User: A binder for this protein-tyrosine phosphatase from Tremellomycetes faces a surface that mixes greasy side chains, charged ones and loop backbone. How does a miniprotein cover it without burying polar groups unpaired?

The target sequence is MTTLQPALQPSSVKALSPPPVLVPPINFALVAPGVYRSGHPNRRNFSFLARLGLKAVVYVENADEYRRDGADFVQQHGLALYRFDLSDEEALFSPSGRKKLFEALSVLLDTRNHPLLVHDDTGKAAVTLVCALMRCFQRWALAAVYAEGDMFAGAGGSEGGGVGNAGREFIAMFDPARVELDPAHTPSWIVVG

The starting binder is SDDILSAIKFLASQLLQLYELAESGNFDDSFEKIRENRKKKMKKLFPDFAPEIDDIFKELRKR

In silico complex, binder last:
């Protein structure tokens, strides 16, 4: 006879460690099928992000660095990590700045990377810019594009931290046809032509 | 104006998918508050469409 304690009951483990609460990152939203947006994730958000079935993370604030905890999460889950520095809106009016932006858009609009999370530090600035440009691919009226951007700019009760005047000017002049997309892997929700 | 209403409907439908995520697990209470905050901002930014926004979000709650 084994008089061992029943400490190994699987169901009793639930009483000792309640399930973790899933916390979305700051300014989290779904942009379109396959595309999520937010500010910078932290360790509290990783259980939430793991449930999204992501294939890629696209960081648009800094091309040279990514926080270690986020990099570990990306590596542990086998995600692709793309980094771009789109934080300087005035640089978008240069050929090199446009090249970096168009590369980011080609990553964001490639369904092989979906589902993806695109994020900056706050969820208000560079990420709002690239999301606005994706709305241009959807042929949204400019007023609606700006209104969506404004929904995120004051999320913390502050009016600052969103897309500035240079970014708004760039959005207004942006021509989606200038961005080279892989026609075999474009999202169904953008307008081709 | 039809273009703006279409954009509003698209944004609201994306919020519906957030509700589906919320039902799939044990989510932070703040996730539920995202809907109300987004609805408020939509109505401030599109005041001429405030009744339509209310109707859209009421339909989302039924699902």
């Amino acid at each position: 006879m084994t008089t061992l304690q029943p400490a190994l009951q699987p169901s009793s483990v639930k009483a000792l460690s309640p399930p973790p609460v899933l916390v979305p990152p700051i300014n989290f939203a779904l942009v379109a099928p396959g595309v999520y947006r937010s500010g910078h994730p932290n360790r509290r958000n990783f259980s939430f992000l793991a449930r999204l079935g992501l294939k890629a993370v696209v960081y648009v604030e800094n091309a040279d660095e990514y926080r270690r905890d986020g990099a570990d999460f990306v590596q542990q889950h086998g995600l692709a990590l793309y980094r771009f520095d789109l934080s300087d809106e005035e640089a978008l009016f240069s050929p090199s700045g446009r090249k970096k932006l168009f590369e980011a858009l080609s990553v964001l609009l490639d369904t092989r990377n979906h589902p993806l999370l695109v994020h900056d530090d706050t969820g208000k600035a560079a990420v709002t810019l690239v999301c606005a440009l994706m709305r241009c691919f959807q042929r949204w009226a400019l007023a609606a594009v700006y209104a969506e951007g404004d929904m995120f700019a004051g999320a913390g009760g502050s009016e600052g931290g969103g897309v500035g005047n240079a970014g708004r000017e760039f959005i207004a002049m942006f021509d989606p046809a200038r961005v080279e997309l892989d026609p075999a892997h474009t999202p169904s929700w953008i307008v081709v032509g | 104006s039809d273009d703006i209403l279409s954009a509003i409907k698209f944004l609201a439908s994306q919020l519906l998918q957030l509700y589906e995520l919320a039902e799939s697990g044990n989510f932070d209470d703040s996730f539920e508050k995202i809907r109300e905050n987004r609805k408020k901002k939509m109505k401030k930014l599109f005041p001429d469409f405030a009744p339509e926004i209310d109707d859209i979000f009421k339909e989302l709650r039924k699902r």

Model: It has to match both shape and chemistry, and the starting binder has no reliably predicted binding position. All structures and binding effects here are computed, and none has been tested experimentally. Each design is compared with the reference, the best binder so far.

User: Binder F27 sits in a loop, with no contacts to assign. Should I expect F27V to leave binding intact, or change it?

Model: Change it, for the worse, by prediction. The binder still finds no settled position, so contacts cannot explain the drop.

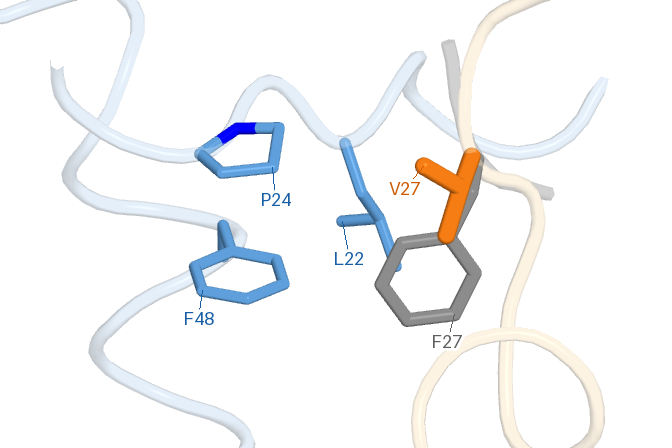
F27V near target L22, P24 and F48, with the old side chain gray, the new one orange and target residues blue. Throughout, dashed lines are the polar contacts of just the one model drawn; the text goes by what most predictions agree on, which may be fewer bonds.

User: Binder L21, in the first helix, also has no assignable partners. Does L21F help or hurt?

Model: Neither, in the prediction. The placement stays uncertain with the larger aromatic side chain, and the starting binder remains the reference.

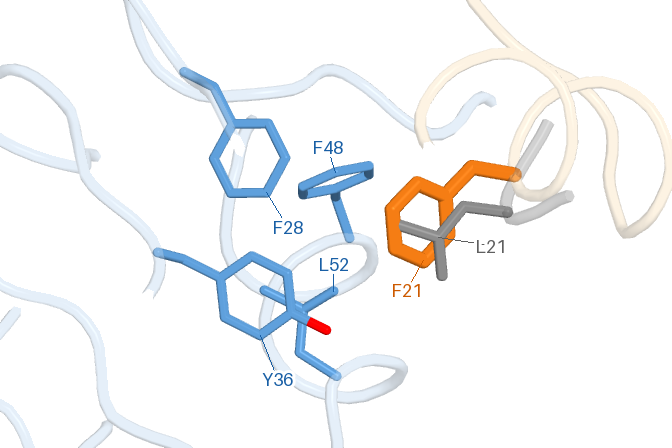
L21F near target F28, Y36, F48 and L52.

User: Binder L45, in the second helix, likewise has no defined contacts. Would L45V tighten or loosen the grip?

Model: Tighten it greatly, the modeling says. The binder now adopts a definite position, with V45 against target A147, D150 and M151. The shorter nonpolar side chain probably lets the helix sit close to this patch. This design becomes the reference.

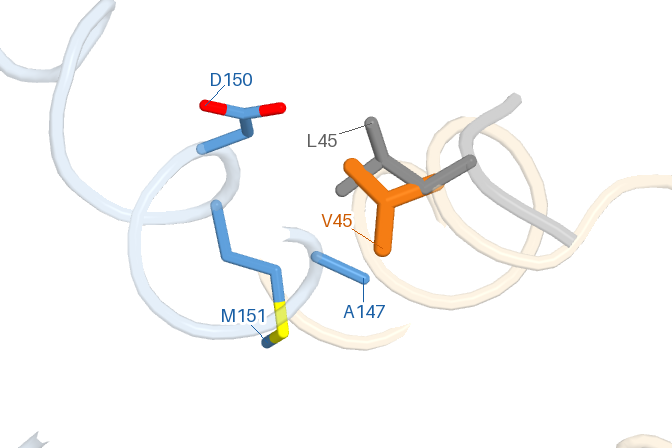
L45V with target A147, D150 and M151.

User: Binder M42, a helical turn away, rests on target M151. Does the M42Q variant still hold on as well?

Model: No, it is predicted to hold far less well, and its placement becomes uncertain. Glutamine has similar length, but its polar amide is probably a poor partner for a greasy methionine.

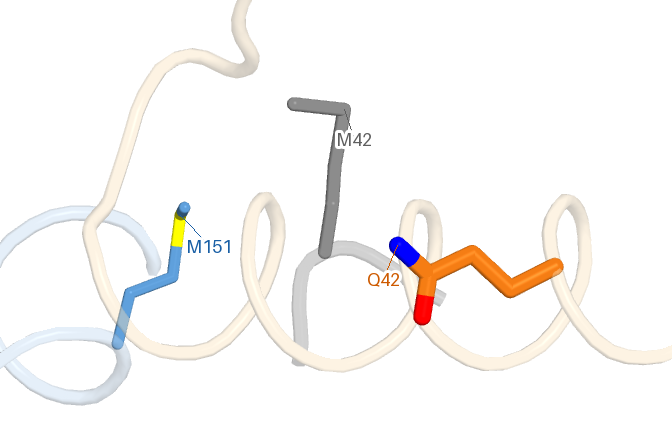
M42Q beside target M151, with the variant laid onto the earlier design's pose.

User: Binder D28, in a loop, forms a backbone-to-backbone hydrogen bond with target L22. Should I expect D28Y to change binding?

Model: Yes, much for the worse in the model, with no dependable binding position left. Tyrosine has the same backbone groups, but its bulk, or the loss of aspartate, may disturb the loop shape that presents them.

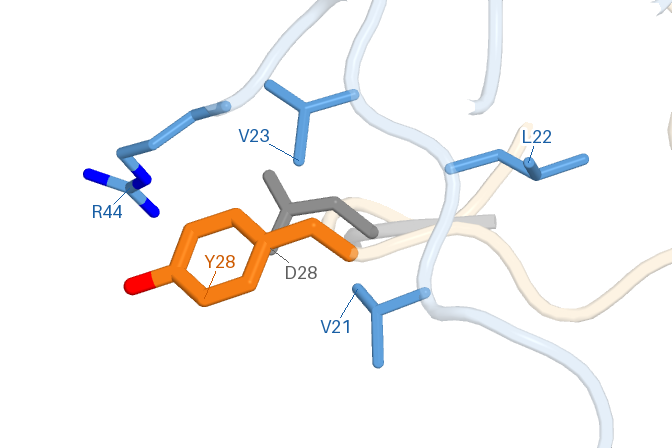
D28Y near target V21, L22, V23 and R44.

User: Does A7P/R38E/K41R/F46Y help or hurt? Binder A7 touches target W140, and R38 bonds to the target's F28 backbone and lies against its F152. Binder K41 meets target M151, while F46 covers target A144 and A147.

Model: It hurts badly, by prediction, and the binder shifts. P7 has no lasting contact, E38 only grazes target A29 and L30, and Y46 grazes target W140 and A144. R41 gains a salt bridge to target E148 and touches M151 and F152, but binder F10, L11 and L18 each lose a contact. A proline in a helix and a charge reversal are both plausible causes, though neither is isolated.

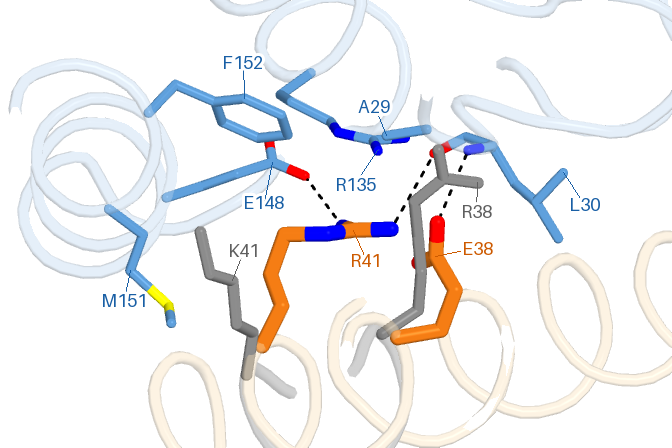
K41R and R38E near target A29, L30, R135, E148, M151 and F152, with the old binder laid onto the new pose.

User: Binder V45 nestles against target A147, D150 and M151. Would V45Y tighten or loosen the grip?

Model: Loosen it considerably, as modeled. Tyrosine keeps target D150 and M151 but loses A147, and binder F10 parts from target W189. The ring is probably too large to seat where valine does.

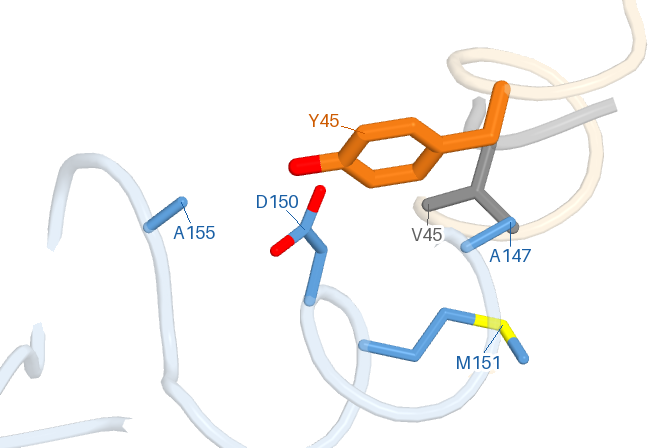
V45Y with target A147, D150, M151 and A155.

User: Binder L18 touches target F28 and L30, D28 bonds to target L22, I34 brushes target P24, and V45 fills its patch. Does L18G/D28L/I34P/V45I hold on as well?

Model: No, predicted binding is far weaker, with no clear placement. Glycine removes a hydrophobic side chain, and both it and proline tend to destabilize helices. The combination leaves isoleucine's own effect at position 45 unknown.

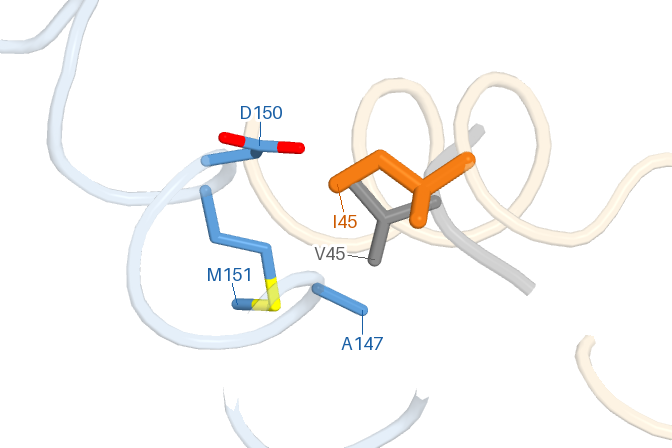
V45I near target A147, D150 and M151.

User: Binder A7 lies against target W140. Should I expect A7V alone to leave binding intact?

Model: No, the prediction changes for the worse. Valine reaches target A144, A147 and E148 as well as W140, but the binder moves. Its L11 and L18 gain contacts, while its F10 loses target A32, Q138 and W189. The extra bulk seems to push the first helix out of a better position.

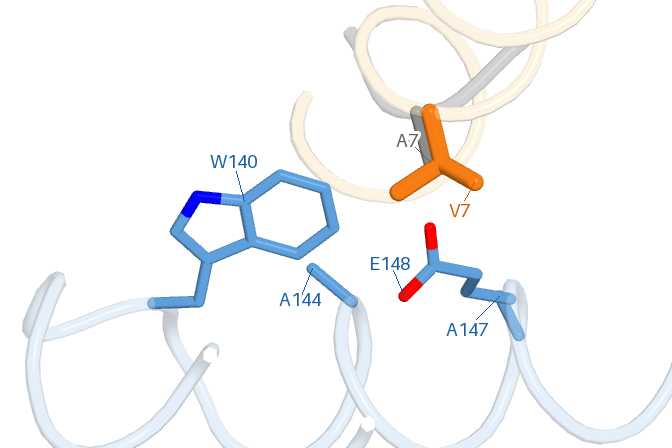
A7V with target W140, A144, A147 and E148, with the old binder laid onto the new pose.

User: Binder Q14, in the first helix, leans on target L30, V31 and A32. Does Q14N help or hurt?

Model: It helps, according to the model. Asparagine still touches target L30 and now hydrogen-bonds to the backbone of target V31. Being one carbon shorter probably puts its amide at a suitable distance from that strand. This design is the new reference.

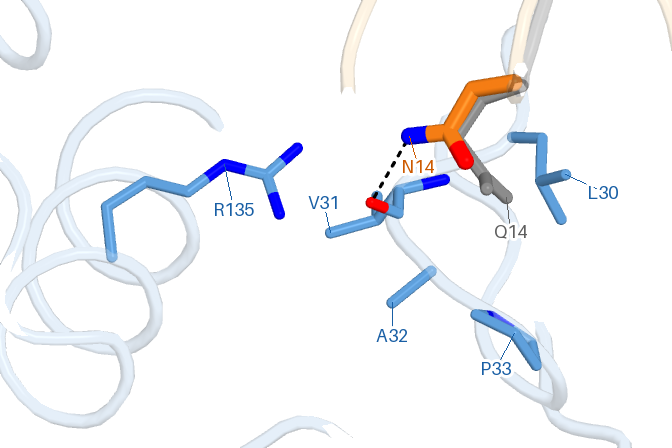
Q14N with target L30, V31, A32, P33 and R135.

User: Binder D2, near the chain's start, has no persistent target contact. Would D2V tighten or loosen the grip?

Model: Neither, likely, going by the prediction. V2 forms backbone hydrogen bonds with target R139 and A141 and touches R139 and W140, while binder I4 loses target A144. Gains and losses may cancel, and the reference keeps D2.

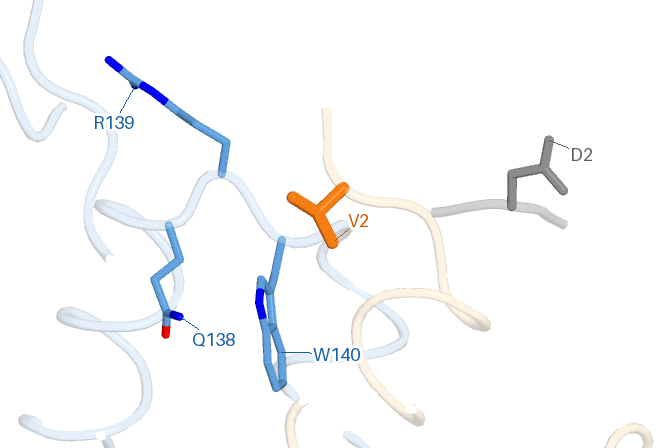
D2V near target Q138, R139 and W140, with the old binder laid onto the new pose.

User: Binder I34 only skims target P24 and F28. Does the I34F variant hold on as well as before?

Model: Yes, about as well in the model, so I34 stays. The ring settles against target N27. Binder L21 and F27 gain contacts while D28 and F31 each lose one, which suggests a rearrangement without net benefit.

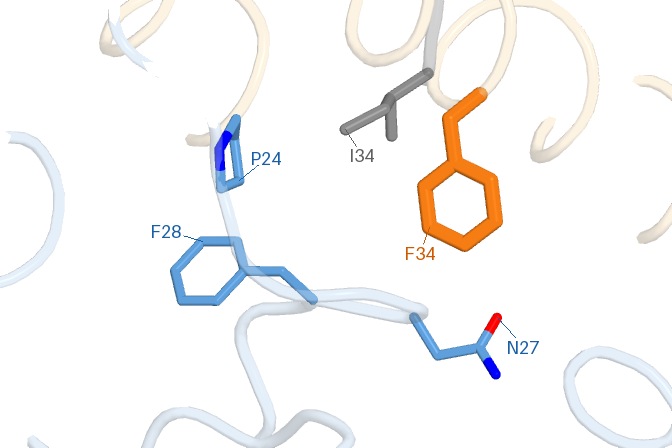
I34F with target P24, N27 and F28.

User: Should I expect V45N, at the binder's contact with target A147, D150 and M151, to change binding?

Model: Yes, predicted binding becomes far worse. Asparagine retains only target A147. It is close to valine in size, so this spot probably needs nonpolar character as well as compactness.

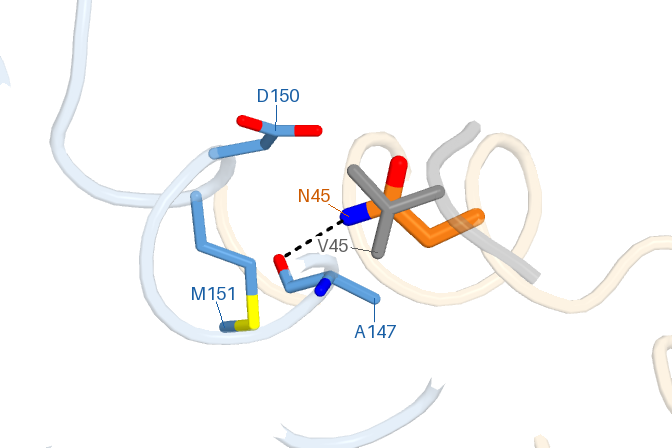
V45N with target A147, D150 and M151.

User: Binder F46, in the loop after the second helix, covers target A144 and A147. Does F46I help or hurt?

Model: It hurts a great deal, by prediction. Isoleucine loses target A144 and scarcely reaches A147. Alanines leave a shallow surface that a broad ring probably covers better than a shorter, branched side chain.

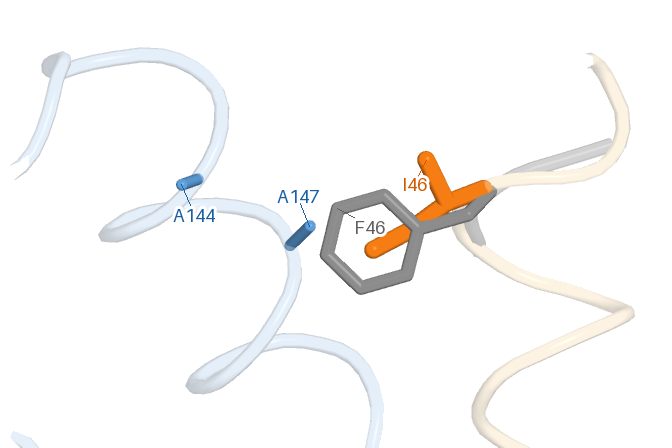
F46I with target A144 and A147.

User: Would I4V/L11I/D28H/V45L tighten or loosen the grip? Binder I4 touches target A144, and L11 meets target W140 and E148. Binder D28 contacts target V21 through V23, and V45 sits against target A147, D150 and M151.

Model: Loosen it sharply, in the model, leaving no trustworthy placement. Restoring the starting leucine at position 45 is a reasonable suspect, given the earlier L45V result, but the other mutations may contribute.

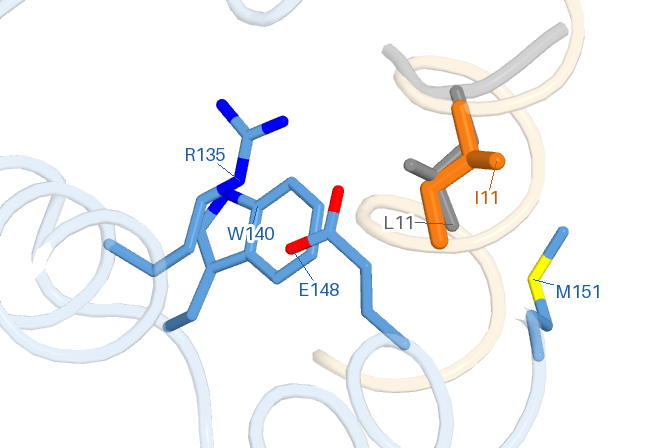
L11I near target R135, W140, E148 and M151.

User: Binder L21 touches target L52, whereas D2, N37 and A50 have no lasting contacts. Does D2V/L21M/N37E/A50K hold on as well?

Model: Yes, and even better, as predicted, so it becomes the reference. V2 again bonds to the backbone of target R139 and A141 and touches R139 and W140. M21 keeps target L52, while E37 and K50 make no stable target contact. D2V alone was neutral, so the contacts do not explain the gain, and no single mutation can take the credit.

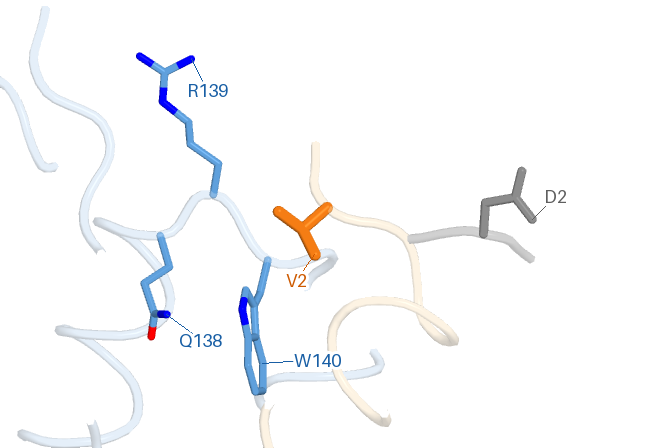
D2V near target Q138, R139 and W140, with the old binder laid onto the new pose.

User: Binder F31, in the second helix, sits among target P24, F28 and F48. Should I expect F31Y to leave binding intact, or change it?

Model: Change it, much for the worse, by prediction. Tyrosine keeps only target P24, and binder F10, M21 and D28 lose target Q138, L52 and V21, respectively. The added hydroxyl probably lacks room or a bonding partner in this nonpolar cluster.

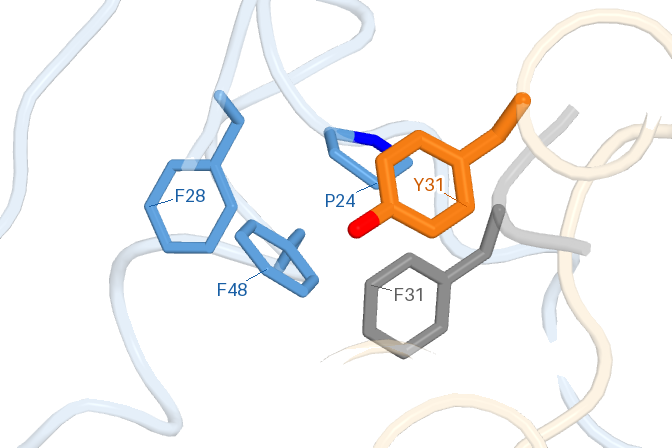
F31Y with target P24, F28 and F48.

User: Which design is best overall?

Model: The one carrying D2V/Q14N/L21M/N37E/L45V/A50K. It has a confidently modeled interface and is predicted to bind far better than the start.

Its sequence is SVDILSAIKFLASNLLQLYEMAESGNFDDSFEKIREERKKKMKKVFPDFKPEIDDIFKELRKR

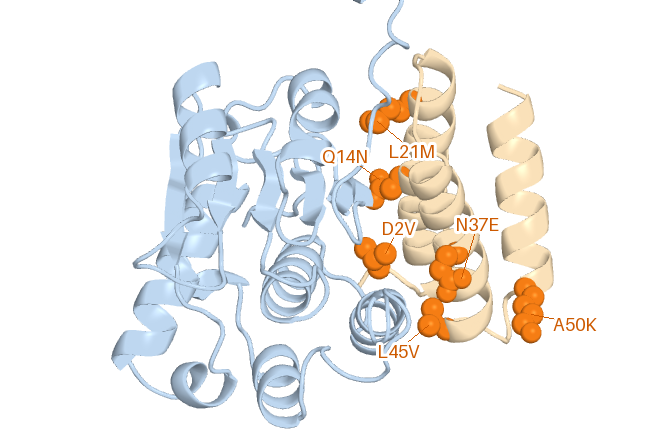
The whole final complex, with the target pale blue, the binder pale orange and side chains that differ from the start as orange spheres.

User: What does this target want from a binder?

Model: The predictions favor closely fitted nonpolar side chains. On the target helix spanning A144 to M151, that means a compact valine at binder position 45, methionine at 42 and a phenylalanine ring at 46. The target's P24, F28 and F48 cluster favors phenylalanine at binder position 31, and its W140 favors a small alanine at position 7. Binder F10, L11, L18, M21 and F27 extend the nonpolar contact, though their individual roles are less established.

The favored polar contacts mostly reach the target's backbone: binder N14 to L30 and V31, D28 to L22, and R38 to F28. Of these, single mutations support asparagine at 14 and keeping aspartate at 28. Binder positions 2 and 34 appear more tolerant.

The predictions argue against extra bulk at binder positions 7, 28 and 45, polar groups at 31, 42 and 45, and replacing the rings at 27 and 46 with smaller branched side chains.